The target is a peptidoglycan-binding protein from Anabaena: MNKLWKYGAITGIMFTMLVLDVSSALSAPKPKYSRCKNSQEYCLRRGDRGRLVDDLIGGLICVGIDNVNSEKKDDPDYAVFTEKVENAVKEFQKTANIKPDGIARPATIKAIQYGC

The starting binder is a nanobody, numbered sequentially along its chain: QVQLVESGGGSVQAGGSLRLSCVASGDTPSIKNLGWFRQAPGKEREGVAALLVIFGTKYYADSVKGRFTVSLDNAKNTVYLQMNSLKPEDTALYYCAAKLKLNIKALEPEVYDYWGQGTQVTVSA

Folding the sequences together gives this model.
Amino acid sequence: MNKLWKYGAITGIMFTMLVLDVSSALSAPKPKYSRCKNSQEYCLRRGDRGRLVDDLIGGLICVGIDNVNSEKKDDPDYAVFTEKVENAVKEFQKTANIKPDGIARPATIKAIQYGC
Amino acid sequence: QVQLVESGGGSVQAGGSLRLSCVASGDTPSIKNLGWFRQAPGKEREGVAALLVIFGTKYYADSVKGRFTVSLDNAKNTVYLQMNSLKPEDTALYYCAAKLKLNIKALEPEVYDYWGQGTQVTVSA
Repeated sequence: MNKLWKYGAITGIMFTMLVLDVSSALSAPKPKYSRCKNSQEYCLRRGDRGRLVDDLIGGLICVGIDNVNSEKKDDPDYAVFTEKVENAVKEFQKTANIKPDGIARPATIKAIQYGC
Repeated sequence: QVQLVESGGGSVQAGGSLRLSCVASGDTPSIKNLGWFRQAPGKEREGVAALLVIFGTKYYADSVKGRFTVSLDNAKNTVYLQMNSLKPEDTALYYCAAKLKLNIKALEPEVYDYWGQGTQVTVSA
């Protein structure tokens, strides 16, 4: 159902962010994403930030982790992979029988999407 | 939409056993959470046992660990609660519940969307 959250969330989010946010928005932080070792794929981890981290947080909330909320859009921690996000990833990984290293690797992201 | 029908309740003396069944129908392939809940007179509904279908992870309330076992027969769309070493404190109306999106807070009744009508369990001293 939501198979597009890692690819297609761009369409919905971009429409919302483009026009109205310019008139009322805070400046968005520059995206930063960690890559997996020897790969072009992302392995999101502590310190990363941007839309992909926001998507990850939404997925974690969707599967029932409620202490991981990204702050409001005007918060400096908005869409940031904080310690709370790292702990939420570990909690989900334990539930899904994935090594709980707190790094949102492609396998972890896929498992979240499947649950949501 | 999902329909849930519980059965297997009844009266038993302390120390006895009962096995509850809950048959699911409708959109059963979409079910991600299945849970057993209970409500005694004058008390709030509480989680007893639950499972996450896709991961096989099982949850139990501390009060029932080691005595109750939840299991799923996918071929029959039936979730079971095996209740052993029953105590008078286990007397309650027992409900089956389902959720079509995963939620890891599997023993919290407020996260569930679909409920059965309940089956009474009475344990006499």

All structures and effects on binding described here come from computer prediction, not from laboratory measurement.

## Variant 1: T57K and I104V

Adding T57K and I104V to the binder should make binding about the same. In CDR2, K57 loses threonine's hydrogen bond to the backbone of target T95. In CDR3, the shorter V104 keeps the backbone hydrogen bond with target V63 and the packing against I65, but gives up E91 and T95. The starting sequence remains our working design.

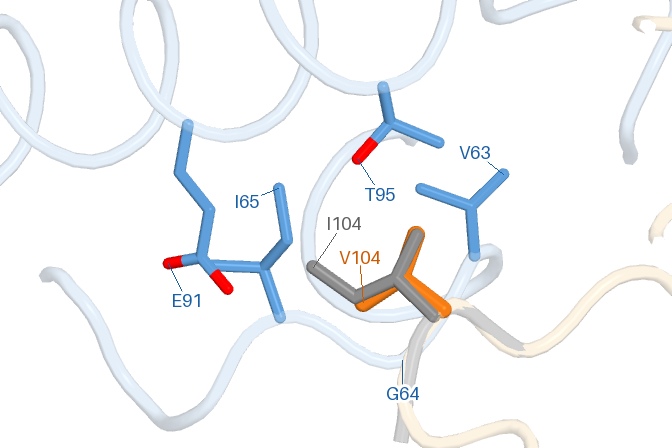
I104V beside target V63, I65, E91 and T95, with the old side chain gray, the new one orange and target residues blue. These views use one predicted model apiece and draw its polar contacts as dashes; only those that persist from model to model count as bonds in the text.

## Variant 2: Y59S and I104E

Pairing Y59S with I104E likely disfavors complex formation, and the model cannot place this variant reliably. Y59, in CDR2, only grazes target T95, whereas I104 packs against it and I65. A charged glutamate may suit that partly hydrophobic site poorly, especially beside target E91.

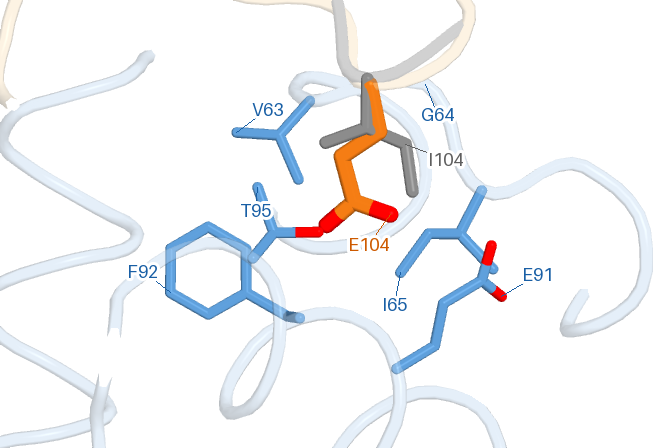
I104E overlaid on the earlier pose, near target I65, E91 and T95.

## Variant 3: F55M and Y59L

The F55M, Y59L variant is predicted to bind about as tightly as the working design. The F55 ring, in CDR2, rests on target F92, T95 and A96, while Y59 is peripheral. Methionine might supply similar hydrophobic bulk, but without a trustworthy pose we cannot tell. Neither substitution is kept.

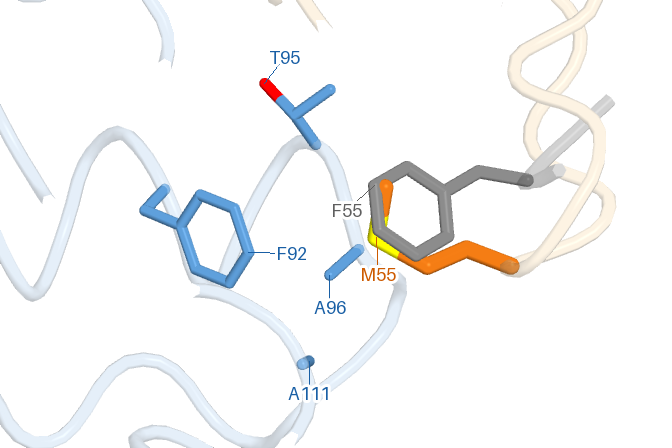
F55M with target F92, T95, A96 and A111.

## Variant 4: K99R and I104V

Introducing K99R and I104V should make binding tighter. Position 99, in CDR3, has no lasting target contact with either side chain. V104 keeps the backbone bond to target V63 and now packs against G64 and T95, leaving I65 and E91. Valine brought no net gain in variant 1, so arginine may help indirectly, or T57K may have masked a benefit. Both substitutions enter the working design.

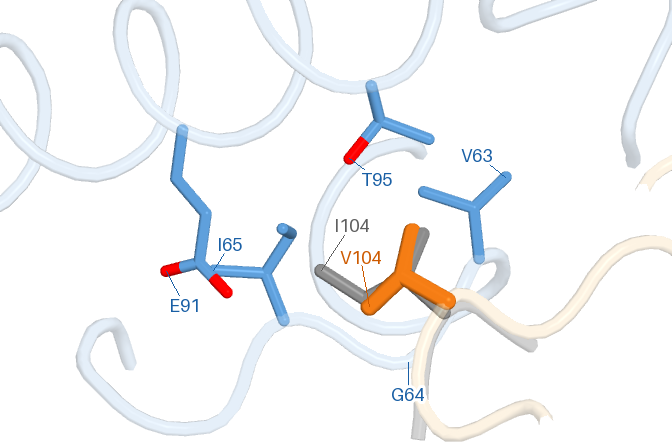
I104V among target V63, G64, I65, E91 and T95.

## Variant 5: L102G and V104L

Combining L102G and V104L likely disfavors complex formation strongly, and no dependable pose emerges. L102, in CDR3, packs against target V63 and G115 and forms a backbone hydrogen bond with G115. Glycine removes that side chain and may loosen the loop, while leucine changes the shape that position 104 presents to target G64 and T95.

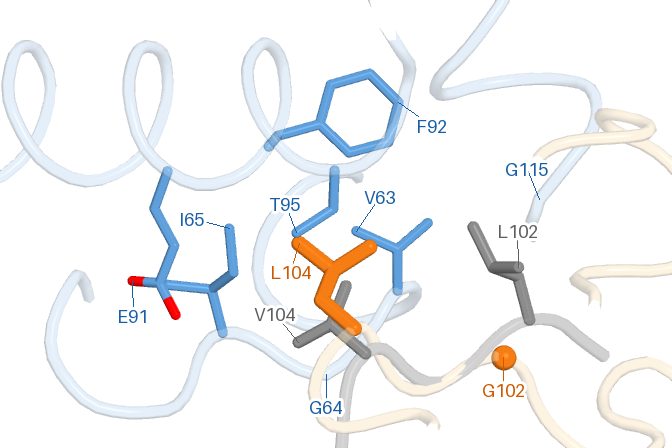
L102G and V104L near target V63, G64, T95 and G115.

## Variant 6: L52G and K105S

The L52G, K105S variant is expected to bind far less tightly than the working design. Its placement is uncertain, but serine cannot reproduce the salt bridge from K105, in CDR3, to target D66. L52 only brushes target T95, though glycine there could unsettle CDR2.

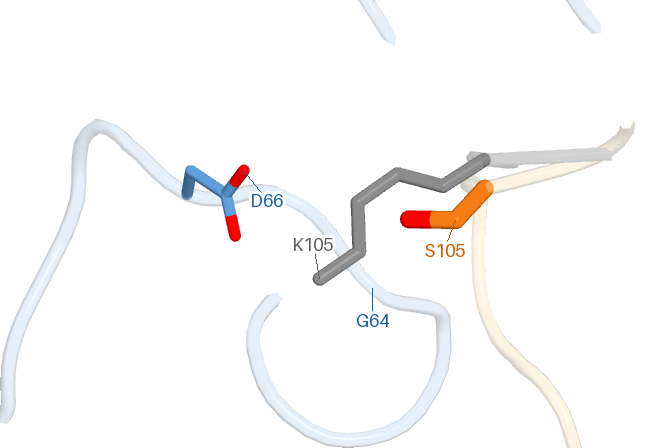
K105S superimposed on the earlier pose, beside target G64 and D66.

## Variant 7: I54V and K101S

Adding I54V and K101S should make binding much weaker. I54, in CDR2, packs against target Y114, and K101, in CDR3, lightly touches target G115 and C116. Shorter side chains may fall short of this patch, and a positive charge disappears, but no reliable pose shows which matters.

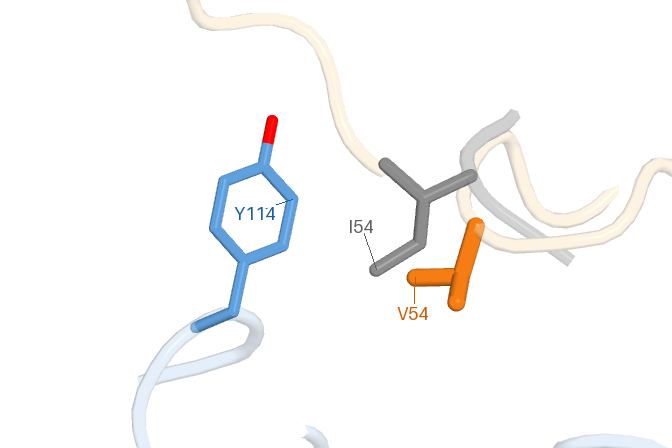
I54V laid onto the earlier pose, next to target Y114.

## Variant 8: I54E and T57V

Together, I54E and T57V likely disfavor complex formation, and the binder's position is unresolved. Glutamate brings negative charge to the residue that meets target Y114. Valine resembles threonine in shape but lacks a hydroxyl to bond with the backbone of target T95. Either could contribute.

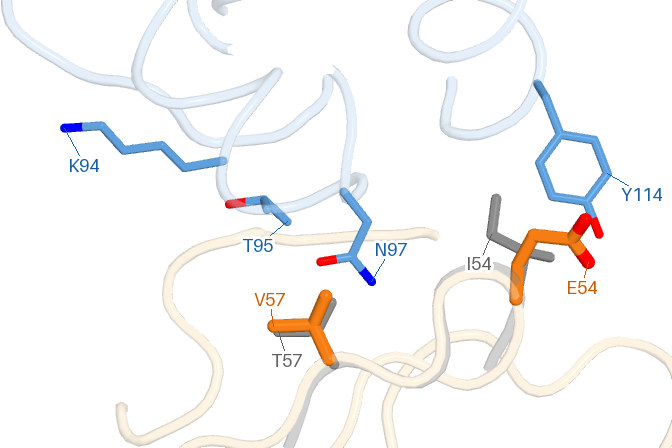
I54E and T57V with target K94, T95, N97 and Y114.

## Variant 9: T57N and L102Q

The T57N, L102Q variant is predicted to bind much less tightly, with no convincing pose. Glutamine puts a polar amide where leucine covers target V63, plausibly a poor match. Asparagine can donate hydrogen bonds, but may not reach the target's T95 backbone as threonine does.

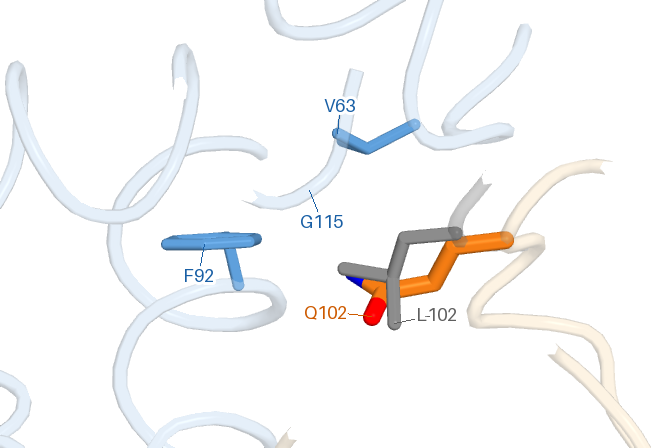
L102Q near target V63, F92 and G115.

## Variant 10: I54R and E108K

Introducing I54R and E108K should make binding much tighter. R54 packs against target Y114 as isoleucine did, and arginine's flat, charged tip generally suits aromatic rings. Position 108, in CDR3, makes no persistent target contact before or after. The contacts do not explain so large a gain, though added positive charge might help near the target's acidic residues. We carry both forward.

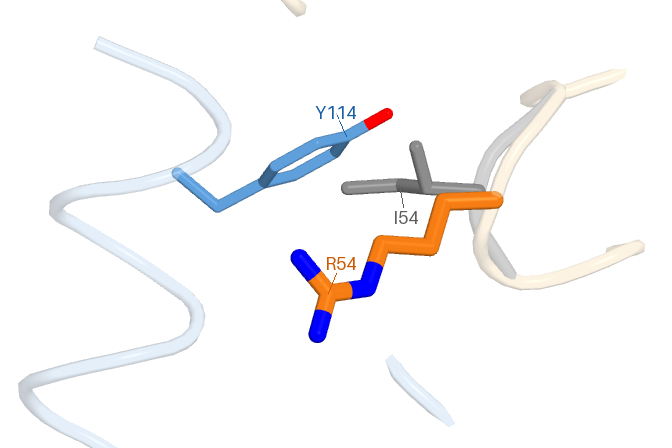
I54R beside target Y114.

## Variant 11: N103T and K105V

Pairing N103T with K105V likely disfavors complex formation strongly. Position 103, in CDR3, skims target V63 and G64 with either residue. V105, however, loses the salt bridge to target D66 and most of the packing against G64, which makes it the likelier cause.

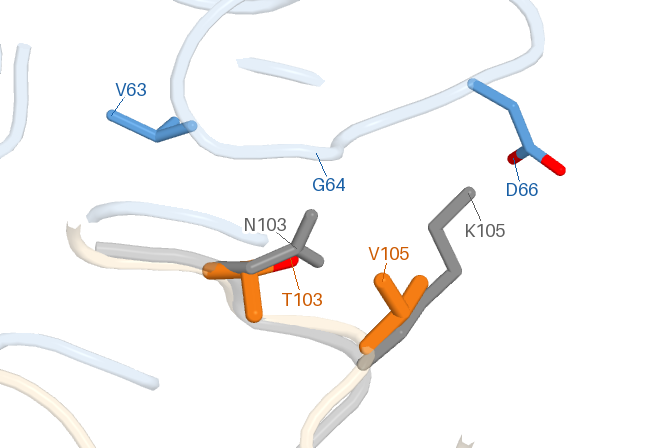
N103T and K105V with target V63, G64 and D66.

## Variant 12: K32R and L102M

The K32R, L102M variant is computed to bind far less tightly than the working design. K32, in CDR1, packs against target Y114, and arginine loses that contact. M102 still covers target V63 and G115 and also reaches F92, but the backbone bond with G115 is gone. Even chemically conservative swaps can disturb the fit.

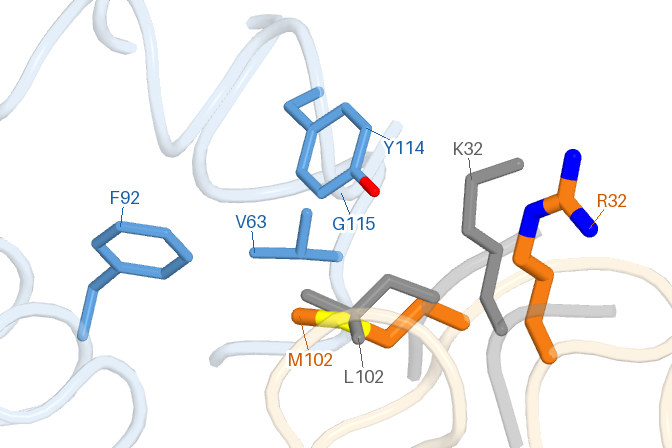
K32R and L102M near target V63, F92, Y114 and G115.

## Variant 13: T57A and V104I

Adding T57A and V104I should make binding much weaker. Alanine loses the hydrogen bond to the backbone of target T95. I104 recovers its original contacts, gaining target E91 and leaving G64. Variant 1 lost the same bond at no net cost but carried V104, so the bond alone may not explain this drop.

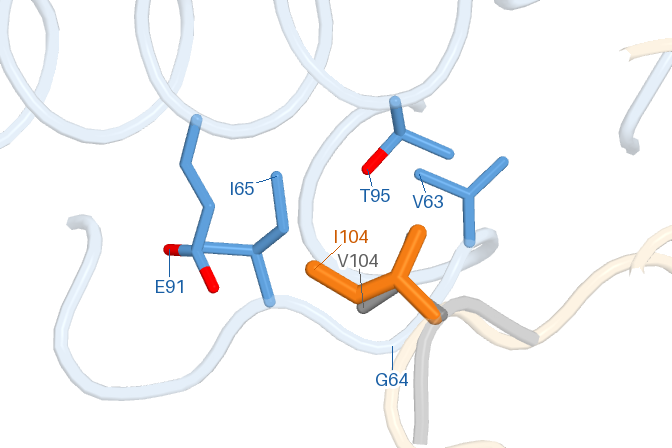
V104I among target V63, G64, I65, E91 and T95.

## Variant 14: F55V and V104F

Combining F55V and V104F likely disfavors complex formation strongly, leaving no credible pose. By now, F55 packs against target F92, A96 and A111, with a backbone hydrogen bond to N97. Valine is probably too small to fill that site, and phenylalanine at 104 may crowd target G64, I65 and T95.

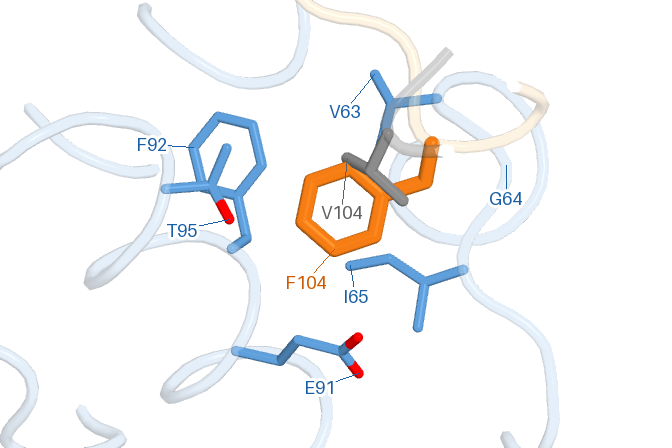
V104F near target G64, I65, F92 and T95.

## Variant 15: L102I and N103S

The L102I, N103S variant is predicted to bind less tightly. I102 preserves the packing and backbone bond of leucine and adds contact with target Y114, while S103 still only grazes target V63 and G64. These contacts do not account for the decline.

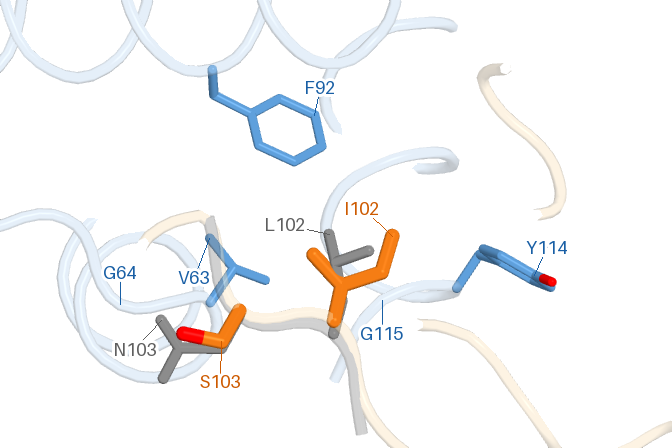
L102I and N103S with target V63, G64, Y114 and G115.

## Variant 16: R54L and K105W

Introducing R54L and K105W should make binding much weaker, and the pose becomes uncertain. Leucine removes the charge beside target Y114, and bulky, neutral tryptophan cannot form a salt bridge with target D66. As with serine and valine at 105, losing that bridge is a plausible cause.

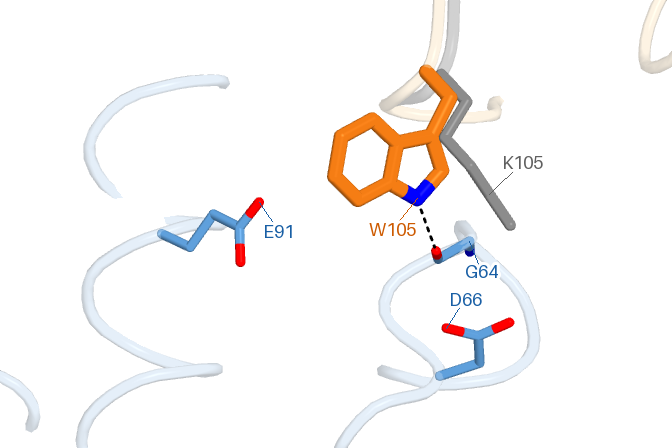
K105W near target G64, D66 and E91.

## Variant 17: R54Q and G56D

Together, R54Q and G56D likely favor complex formation. Q54 keeps the packing against target Y114, and its amide adds a hydrogen bond to the backbone of target A111. D56, in CDR2, stays as detached from the target as glycine was. Elsewhere, F55 gains packing on target T95 while V104 loses it. The new bond may explain the gain, and positive charge at 54 appears dispensable. Both join the working design.

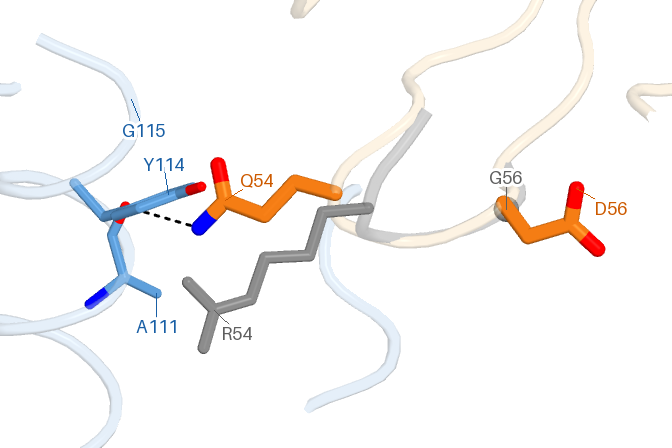
R54Q and G56D with target A111, Y114 and G115.

## Variant 18: K32R and L102K

The K32R, L102K variant is expected to bind far less tightly, and cannot be positioned with confidence. Arginine at 32 may again lose target Y114, while lysine brings charge to the hydrophobic contact with target V63. The working design stays unchanged.

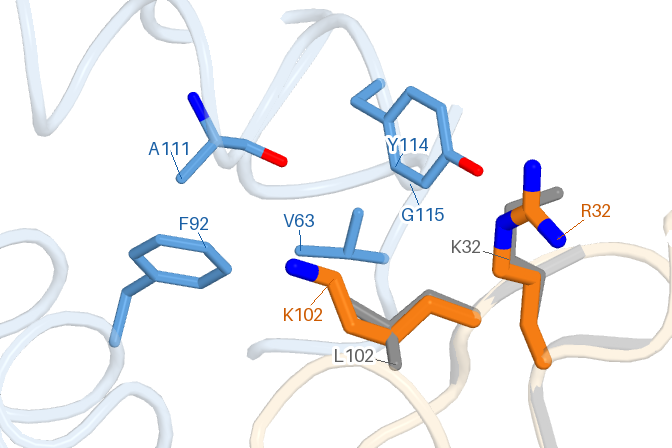
K32R and L102K overlaid on the earlier pose, near target V63, Y114 and G115.

## What this target wants

The best design is variant 17, carrying I54Q, G56D, K99R, I104V and E108K relative to the start. It is predicted to bind far more tightly than the starting nanobody, through a confidently modelled interface.

Its sequence is: QVQLVESGGGSVQAGGSLRLSCVASGDTPSIKNLGWFRQAPGKEREGVAALLVQFDTKYYADSVKGRFTVSLDNAKNTVYLQMNSLKPEDTALYYCAARLKLNVKALKPEVYDYWGQGTQVTVSA

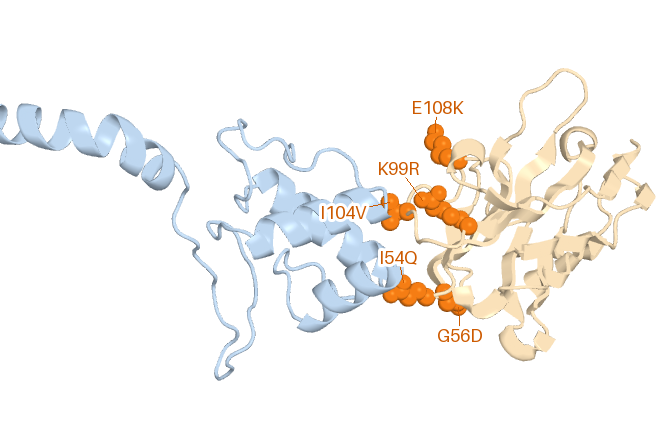
The whole final complex, with the target pale blue, the binder pale orange and side chains that differ from the start as orange spheres.

In CDR3, the predictions favor leucine at 102 against target V63 and G115, a compact valine at 104 against target G64 and I65, and lysine at 105 for the salt bridge to target D66. The backbones of binder residues 102 and 104 also bond to target G115 and V63, respectively.

In CDR2, they favor a large hydrophobic side chain at 55, here phenylalanine, over target F92, T95, A96 and A111. Threonine at 57 supplies a hydroxyl for the target's T95 backbone. Glutamine at 54 both packs against target Y114 and bonds to the A111 backbone, while lysine at 32, in CDR1, also meets Y114.

The predictions argue against replacing binder L102, even conservatively, removing the charge at 105, putting arginine at 32, or placing acidic or larger side chains at 104. Binder D56, R99 and K108 accompany gains without steady target contacts, so their roles remain open. Because substitutions always came in pairs, each single-position preference is an inference.